Side-chain replacements in a minibinder against TerE

The target is the tellurium resistance protein TerE from Serratia marcescens.

Target sequence: MAVSLVKGGNVSLTKEAPTMNVAMVGLGWDARVTDGQGFDLDASVFAVGEDGKVLSDAHFIFFNNKTSPDGAVEHQGDNRTGEGDGDDEQVKIDLTKVSADIKKLVFAVTIYDAEARKQNFGMVSNSFMRVYNNDNGTEIARFDLSEDASTETAMVFGELYRHGAEWKFKAVGQGFAGGLAALASQHGVNI

Starting minibinder sequence: REEKKKEARKLREESMKELRKAMAENGEEISDDEEEFRTKRPVYYLKNPKLQKIDREMQKVNQ

In silico complex, binder last:
């Protein structure tokens, strides 16, 4: 049975799924159309070291840089013909390949062109982040983000991080100003 | 279906042209090495609204 996390909570993925080598992270949301303009939401991953900064600009993973340098983190893109119900975007993580210098994987969702379109996360509902075992499809843990009224355009959904010999999932659900560029800069991308 | 593939190829060519232009304007040497472009694209994407538009249109065509 999957663990349901509350904001700020965490769970050991290693203890819950001790045989899992490859995790799949599913991210989902519902966004209403305003003034005929659709929402363009994107998932990003920052693979950061001990200082909370990416090891290089290539450790910023998104639709236009899908695979981390160590090959461990793979953004799955939007597969229109085979997309799973529920997940809007998926990121595949081979936990055995993650470089030892990477201490944390930060999962963010951002709204493209939000200022011009007058869009923010207050208009997005039913957001979630879940982790499932890629080998058997078993959901291990899930965080359903609360529907807080947010005027921000970027949101960190959650983190996967090392704790001792274990990988843990932390539910974050925190909004950030300045969109993807500012969030990327905060995590050490050289803008 | 063939029209989508042709459009995607054209958009990829436009994206690479814009990336090379942005790198040249920033004083960086231009290489044919795909790995060097892969490492530079994230930063230039974040800084370049024209590149953002091209790359997002390419993403939509591939969907």
């Amino acid at each position: 049975m999957a663990v349901s996390l509350v904001k700020g909570g965490n769970v050991s993925l290693t203890k819950e799924a001790p045989t899992m080598n490859v995790a799949m992270v599913g991210l989902g949301w519902d966004a209403r159309v305003t003034d005929g303009q659709g929402f363009d939401l994107d998932a990003s991953v920052f693979a950061v070291g001990e200082d909370g900064k990416v090891l290089s600009d290539a450790h910023f993973i998104f639709f236009n840089n899908k695979t981390s340098p160590d090959g461990a983190v793979e953004h799955q893109g939007d597969n229109r013909t085979g997309e799973g119900d529920g997940d809007d975007e998926q990121v595949k993580i081979d936990l055995t390949k993650v470089s030892a210098d990477i201490k944390k994987l930060v999962f963010a969702v951002t709204i493209y062109d939000a200022e011009a379109r007058k869009q923010n996360f207050g208009m997005v509902s039913n957001s979630f982040m879940r982790v499932y075992n890629n080998d058997n499809g078993t959901e291990i843990a899930r965080f359903d983000l609360s529907e807080d009224a947010s005027t921000e355009t970027a949101m960190v959904f959650g983190e996967l991080y090392r704790h001792g010999a274990e990988w843990k999932f932390k539910a974050v659900g925190q909004g950030f100003a300045g969109g993807l560029a500012a969030l990327a800069s905060q995590h050490g991308v050289n803008i | 279906r063939e029209e989508k593939k042709k459009e995607a190829r054209k958009l990829r060519e436009e994206s690479m042209k814009e990336l090379r232009k942005a790198m040249a304007e920033n004083g960086e040497e231009i290489s044919d090495d795909e790995e060097e472009f892969r490492t530079k694209r994230p930063v230039y994407y974040l800084k370049n609204p024209k590149l953002q538009k091209i790359d997002r249109e390419m993403q939509k065509v591939n969907q």

Every structure and binding outcome described here is a prediction drawn from a modelled interface, and none has been measured.

The first variant carries Q59E in helix 3 of the binder, where Gln59 rests against target Phe63. Modelling places it above the starting sequence. Glu59 keeps the contact with the ring and adds a salt bridge to target Lys66, so the gain probably comes from a complementary charge on a side chain of almost unchanged shape. This variant becomes the parent sequence.

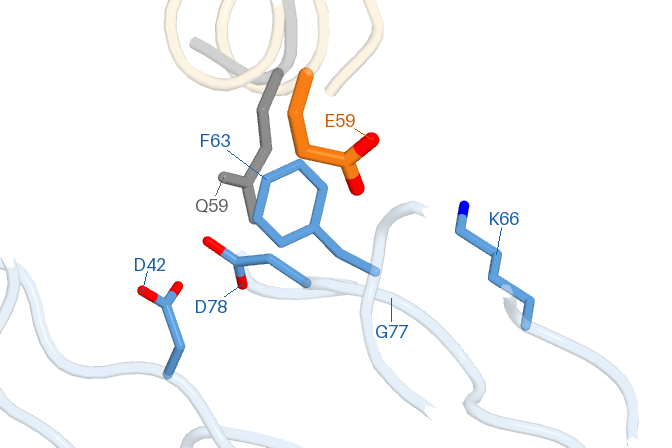
Q59E, with the old side chain in gray, the new in orange, and target residues including Phe63 and Lys66 in blue. In every panel, a dashed line is a polar contact in that particular model; only those that persist from model to model count as bonds in the text.

L46M alters a leucine in binder helix 2 that lies against target Phe60, Leu180 and Ile191. Once it is made, the predicted interaction is weakened. Met46 retains these partners and also reaches target Ala181, while binder Val43 loses target Asn190. Branched leucine may fit this hydrophobic patch better than flexible methionine, and Leu46 stays.

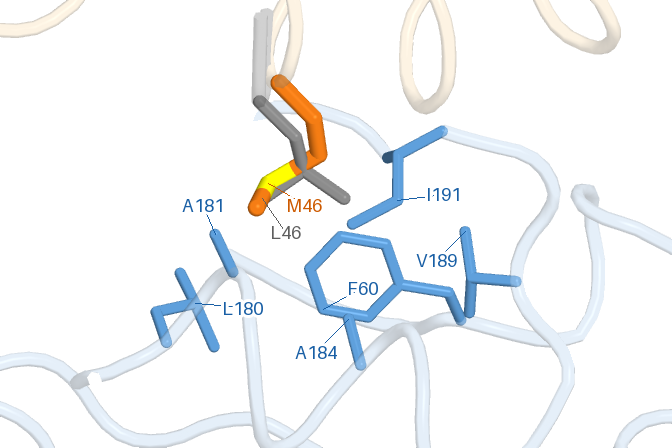
L46M among target residues including Phe60, Leu180, Ala181 and Ile191.

P42W/Q63A replaces binder Pro42, which touches target Phe60, Phe62 and Asn65, and the binder's terminal Gln63, which touches target Asp78. Binding is expected to be far weaker than for the parent sequence. No reliable bound arrangement emerges. Tryptophan may be too bulky for the site, although its effect cannot be separated from that of the alanine.

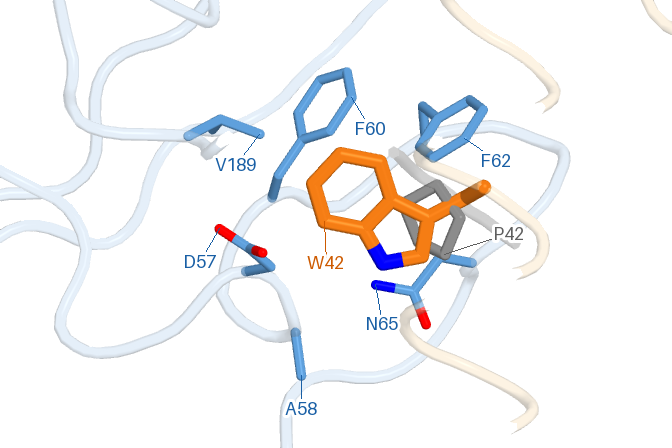
P42W beside target residues including Phe60, Phe62 and Asn65.

E28D shortens a binder loop residue that has no persistent contact with TerE. The calculation ranks it below the parent sequence. Asp28 likewise stays clear of the target, while binder Arg38 and Gln63 gain hydrogen bonds across the interface. These contacts do not explain the decline.

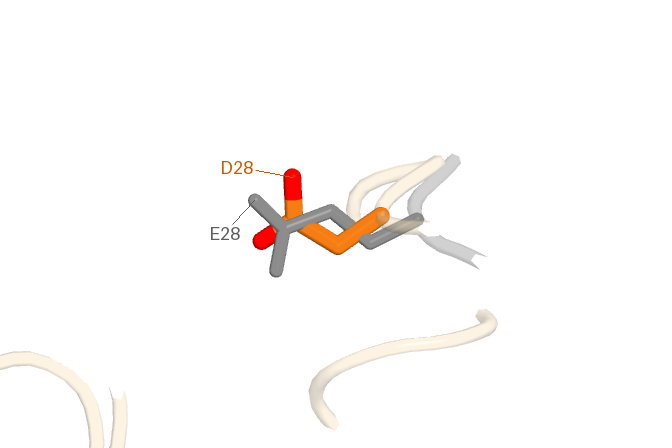
E28D, with no target residue near enough to draw.

E59I exchanges the binder glutamate that meets target Phe63 and Lys66 for a hydrophobic residue. With this replacement, the modelled interaction is undermined. Ile59 still lies against the ring but cannot form the salt bridge, which supports the inference that charge is what favors glutamate over both glutamine and isoleucine.

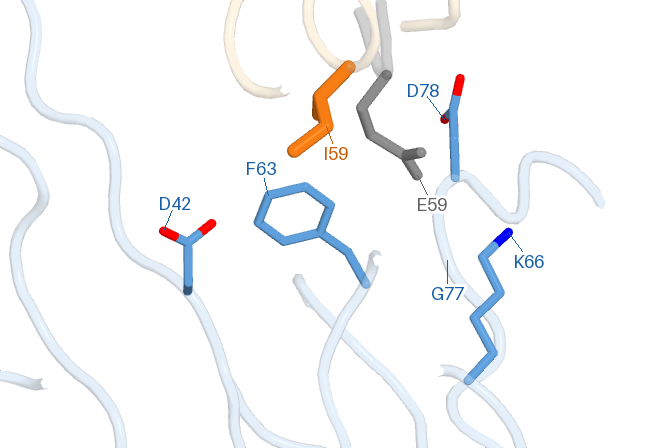
E59I near target residues including Phe63 and Lys66.

Q63N shortens the binder's last residue, which leans on target Asp78. We would expect this variant to bind more weakly than the parent sequence. Asn63 lies against target Arg80 instead and makes a backbone hydrogen bond to it. The shorter amide may be unable to reach its former partner, and the new contacts apparently do not compensate.

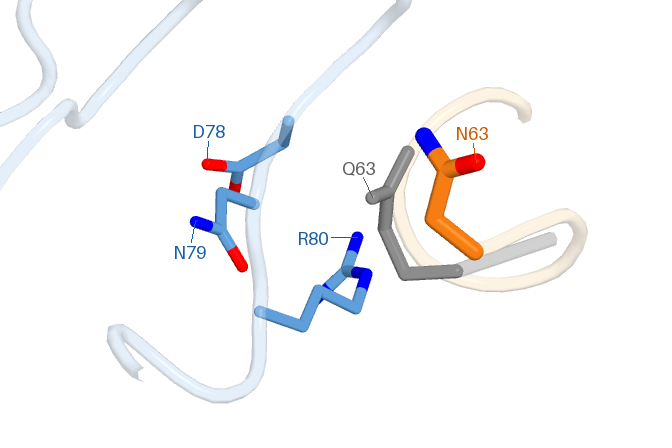
Q63N with target Asp78, Asn79 and Arg80.

R41K/D55A changes two binder residues that touch target Asn64, Arg41 in helix 2 and Asp55 in helix 3, the latter also through a hydrogen bond. The prediction puts the pair far below the parent sequence. The binder can no longer be placed with confidence. Disturbing two partners of the same asparagine may be responsible, but this variant alone cannot apportion the loss.

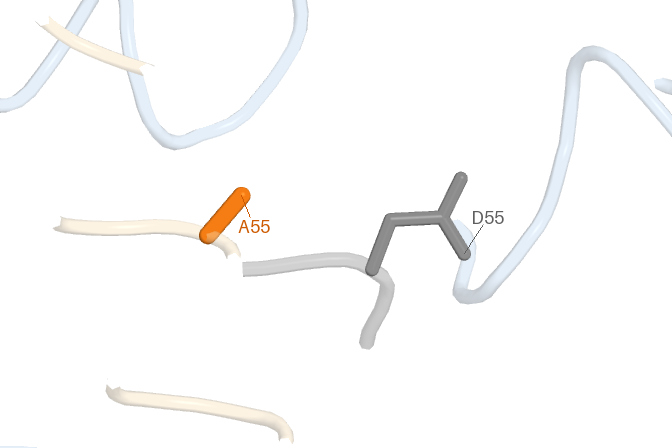
D55A, with the old binder laid onto the new pose and no target residue near enough to draw.

K4R lies in binder helix 1, where Lys4 makes no lasting contact with the target. After the exchange, the predicted interaction is essentially preserved. Arg4 also finds no partner, as seems reasonable for a conservative change outside the interface. New hydrogen bonds from binder Glu59 and Gln63 to target Asp78 bring no evident benefit, and the parent sequence is retained.

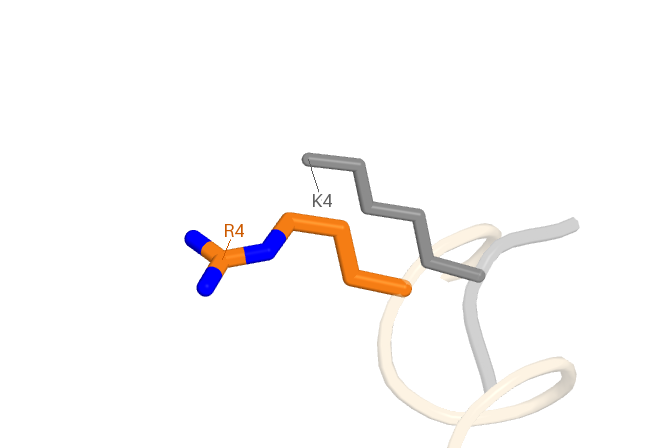
K4R, with no target residue in drawing range.

K10R makes the same exchange at binder Lys10, another helix 1 residue without a steady target partner. Expected binding is on par with that of the parent sequence. Arg10 keeps the charge and remains off the interface, which probably accounts for the indifference. The replacement is not carried forward.

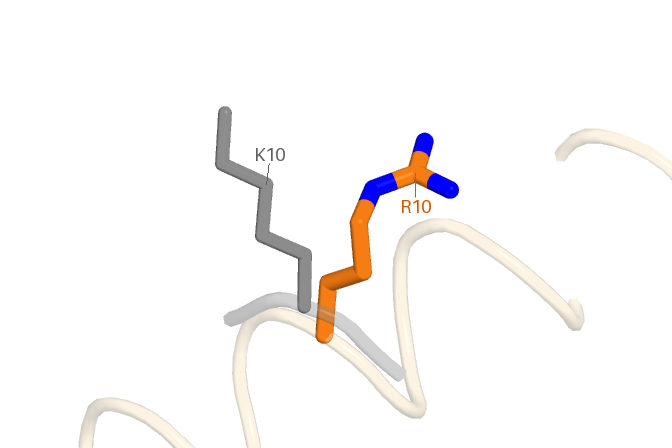
K10R, with no target residue close enough to show.

R41H/P42R replaces neighbors in binder helix 2: Arg41, against target Asn64, and Pro42, against target Phe60, Phe62 and Asn65. Modelling ranks this variant far beneath the parent sequence and yields no dependable complex. Histidine lacks the reach of arginine, and a charged side chain may be poorly suited to two phenylalanine rings, so either change could be at fault.

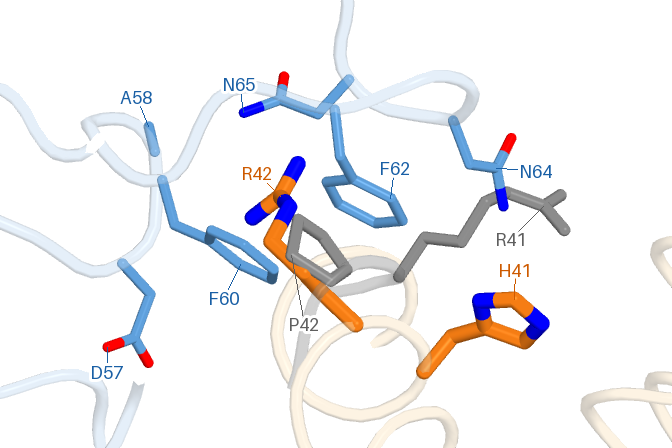
R41H/P42R with target residues including Phe60, Phe62, Asn64 and Asn65.

V43Y/E59L alters binder Val43, which contacts target Asp57 and Asn190, and binder Glu59, which contacts target Phe63 and Lys66. Once both are made, the computed interaction is severely undermined. The binder's placement is too uncertain for contacts to be read. Leucine cannot supply the salt bridge, and tyrosine may crowd a site that accommodates valine, but their separate costs are unknown.

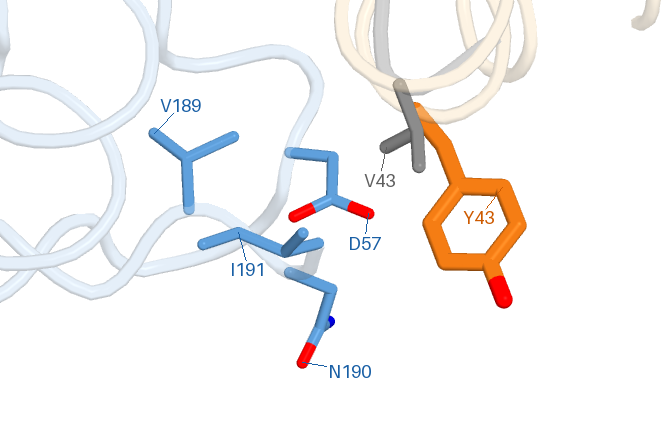
V43Y with target Asp57, Val189, Asn190 and Ile191.

R41T changes only the binder arginine that lies against target Asn64. For this variant, binding is expected to be much weaker than for the parent sequence. Again no trustworthy arrangement is found, and here a single replacement suffices. Since the variants with lysine and histidine at this position also fare badly, the length or guanidinium group of arginine may matter more than positive charge alone.

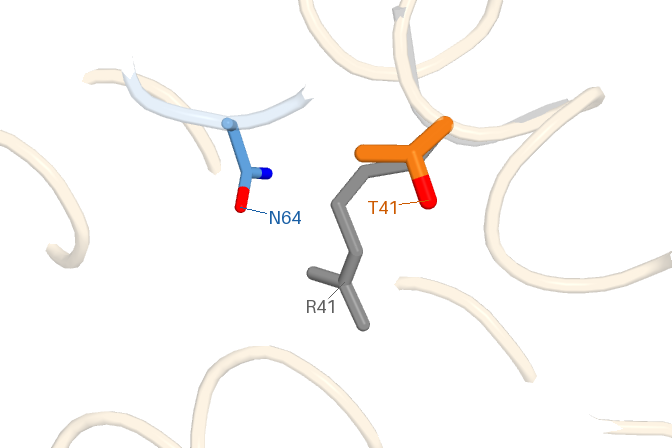
R41T beside target Asn64.

R1E reverses the charge of the binder's first side chain, which has no regular contact with TerE. The calculation places it about level with the parent sequence. Glu1 is similarly unengaged, suggesting that charge at this terminus matters little, and Arg1 is kept.

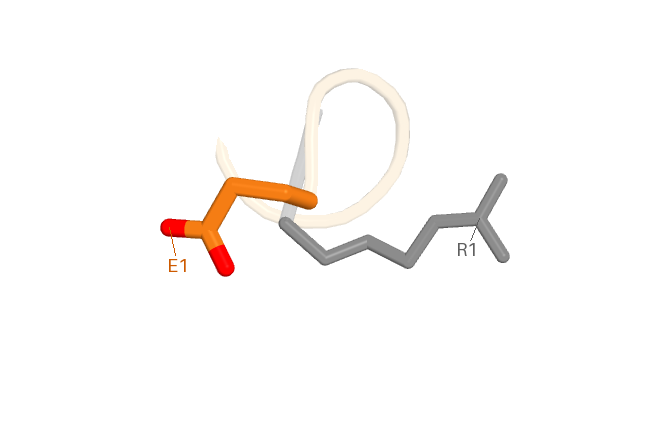
R1E, with no target residue near enough to appear.

P42I/M58Y replaces binder Pro42, seated against target Phe60, Phe62 and Asn65, together with binder Met58, a helix 3 residue with no stable target contact. With both in place, the predicted interaction is greatly strengthened. Ile42 meets the same residues as the proline, and Tyr58 acquires no steady partner. Nearby, binder Arg38 gains contact with target Ala58 and a hydrogen bond to target Asn65, binder Thr39 reaches target Asp57, and binder Arg41 ceases to pack against target Asn64.

Isoleucine plausibly covers the aromatic patch without the bulk of tryptophan or the charge of arginine, and it restores a backbone amide hydrogen that may regularize helix 2. Tyr58 could nevertheless contribute through the binder's own fold, so the credit belongs to the pair. Both enter the parent sequence.

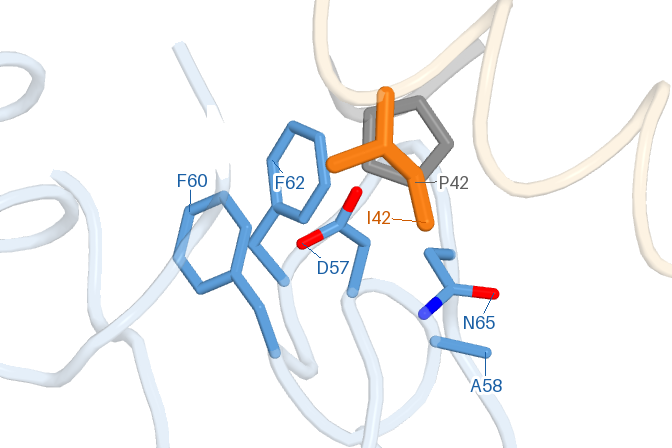
P42I among target residues including Phe60, Phe62 and Asn65.

T39S removes a methyl group from binder Thr39, which now touches target Asp57 and Ala58 from helix 2. We would expect stronger binding than for the parent sequence. Ser39 gives up the alanine contact but keeps that with the aspartate and adds a hydrogen bond to it, while binder Gln52 comes against target Tyr112. The unbranched side chain may turn its hydroxyl toward the carboxylate more easily. T39S is carried forward.

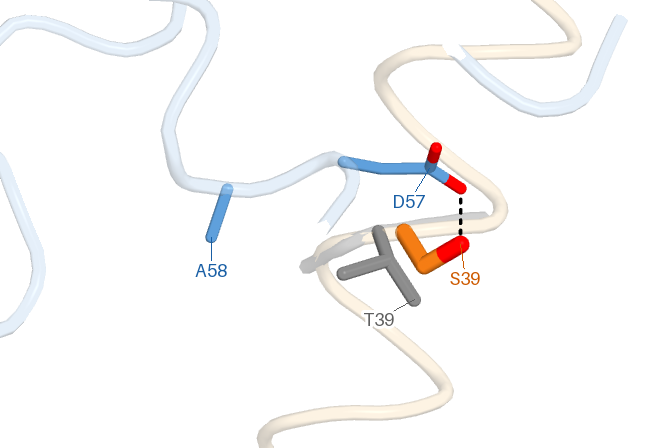
T39S with target Asp57 and Ala58.

Q52M/R56V changes two residues of binder helix 3. Gln52 touches target Tyr112, while Arg56 lies against target Phe63 and Tyr112 and forms a salt bridge with target Asp42. The prediction sets this variant far below the parent sequence, with no credible bound position. Valine has neither the charge nor the reach of arginine, which is a likely cause, although the methionine may share responsibility.

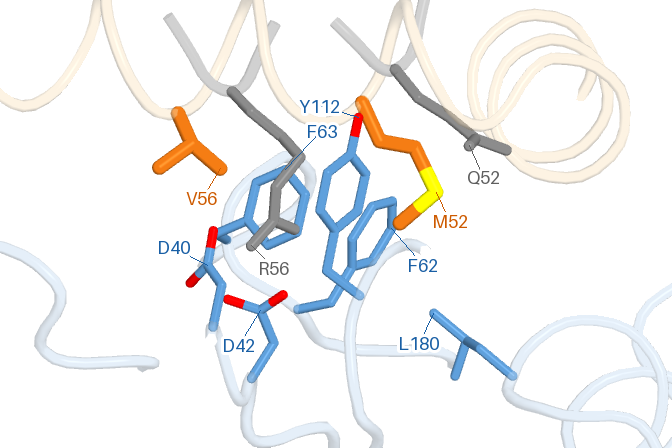
Q52M/R56V with target residues including Asp42, Phe63 and Tyr112.

D55A, now made alone, truncates the binder aspartate that touches target Phe63 and Asn64 and hydrogen-bonds to the latter. After this replacement, the modelled interaction remains much as in the parent sequence, which is retained. Ala55 still touches both residues without the hydrogen bond, so the carboxylate appears dispensable. This points to lysine as the likelier problem in R41K/D55A, although the surrounding sequence has since changed. Binder Arg41 also loses a hydrogen bond to target Asn64 here without apparent cost, so that bond does not readily explain the sensitivity of position 41.

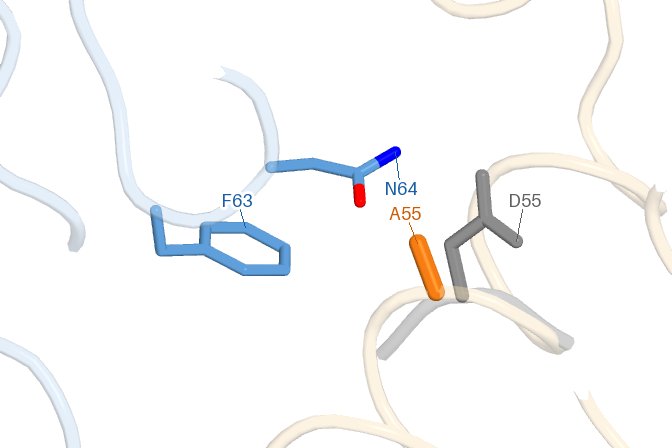
D55A with target Phe63 and Asn64.

The best design overall carries T39S/P42I/M58Y/Q59E. Its interface is modelled with confidence, and its predicted binding is far stronger than that of the starting sequence.

Final sequence: REEKKKEARKLREESMKELRKAMAENGEEISDDEEEFRSKRIVYYLKNPKLQKIDREYEKVNQ

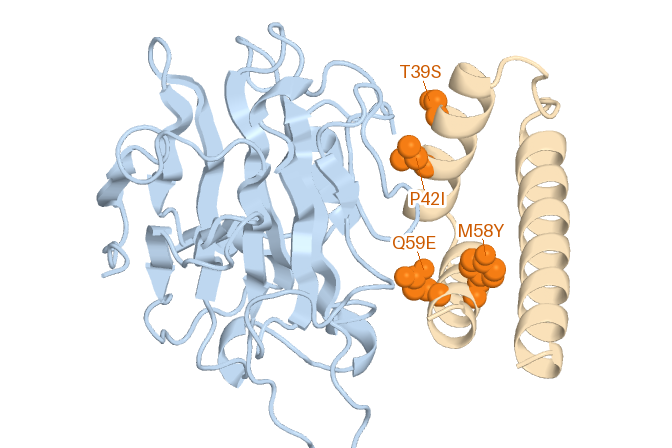
The final complex, with TerE in pale blue, the binder in pale orange and the side chains that differ from the start as orange spheres.

The predictions favor a binder that presents medium-sized, branched hydrophobic side chains from helix 2: Ile42 against target Phe60 and Phe62, Leu46 against target Phe60, Leu180, Ala181 and Ile191, and Val43 against target Asn190 and Ile191. Support for binder Ile42 comes only in combination with Tyr58. Binder Tyr45, on target Phe62 and Phe63, and binder Lys47, on target Ile191, extend this surface but are never varied.

Around that core, the predictions favor polar side chains matched to specific partners. These are a small hydroxyl at binder position 39 for target Asp57, glutamate at 59 for target Lys66, and arginine at 41 beside target Asn64. They also favor keeping binder Gln52 and Arg56, assessed only together, against target Tyr112 and Asp42, while binder Arg38 adds hydrogen bonds to target Asn65 and the backbone of target Thr67.

The same predictions argue against replacing binder Arg41, removing the charge at 59, placing methionine at 46, or shortening Glu28 or Gln63. Tryptophan or arginine at 42 and tyrosine at 43 are also suspect, though each appears only in a double replacement. The changes tried at binder positions 1, 4 and 10, and alanine alone at 55, leave predicted binding about the same.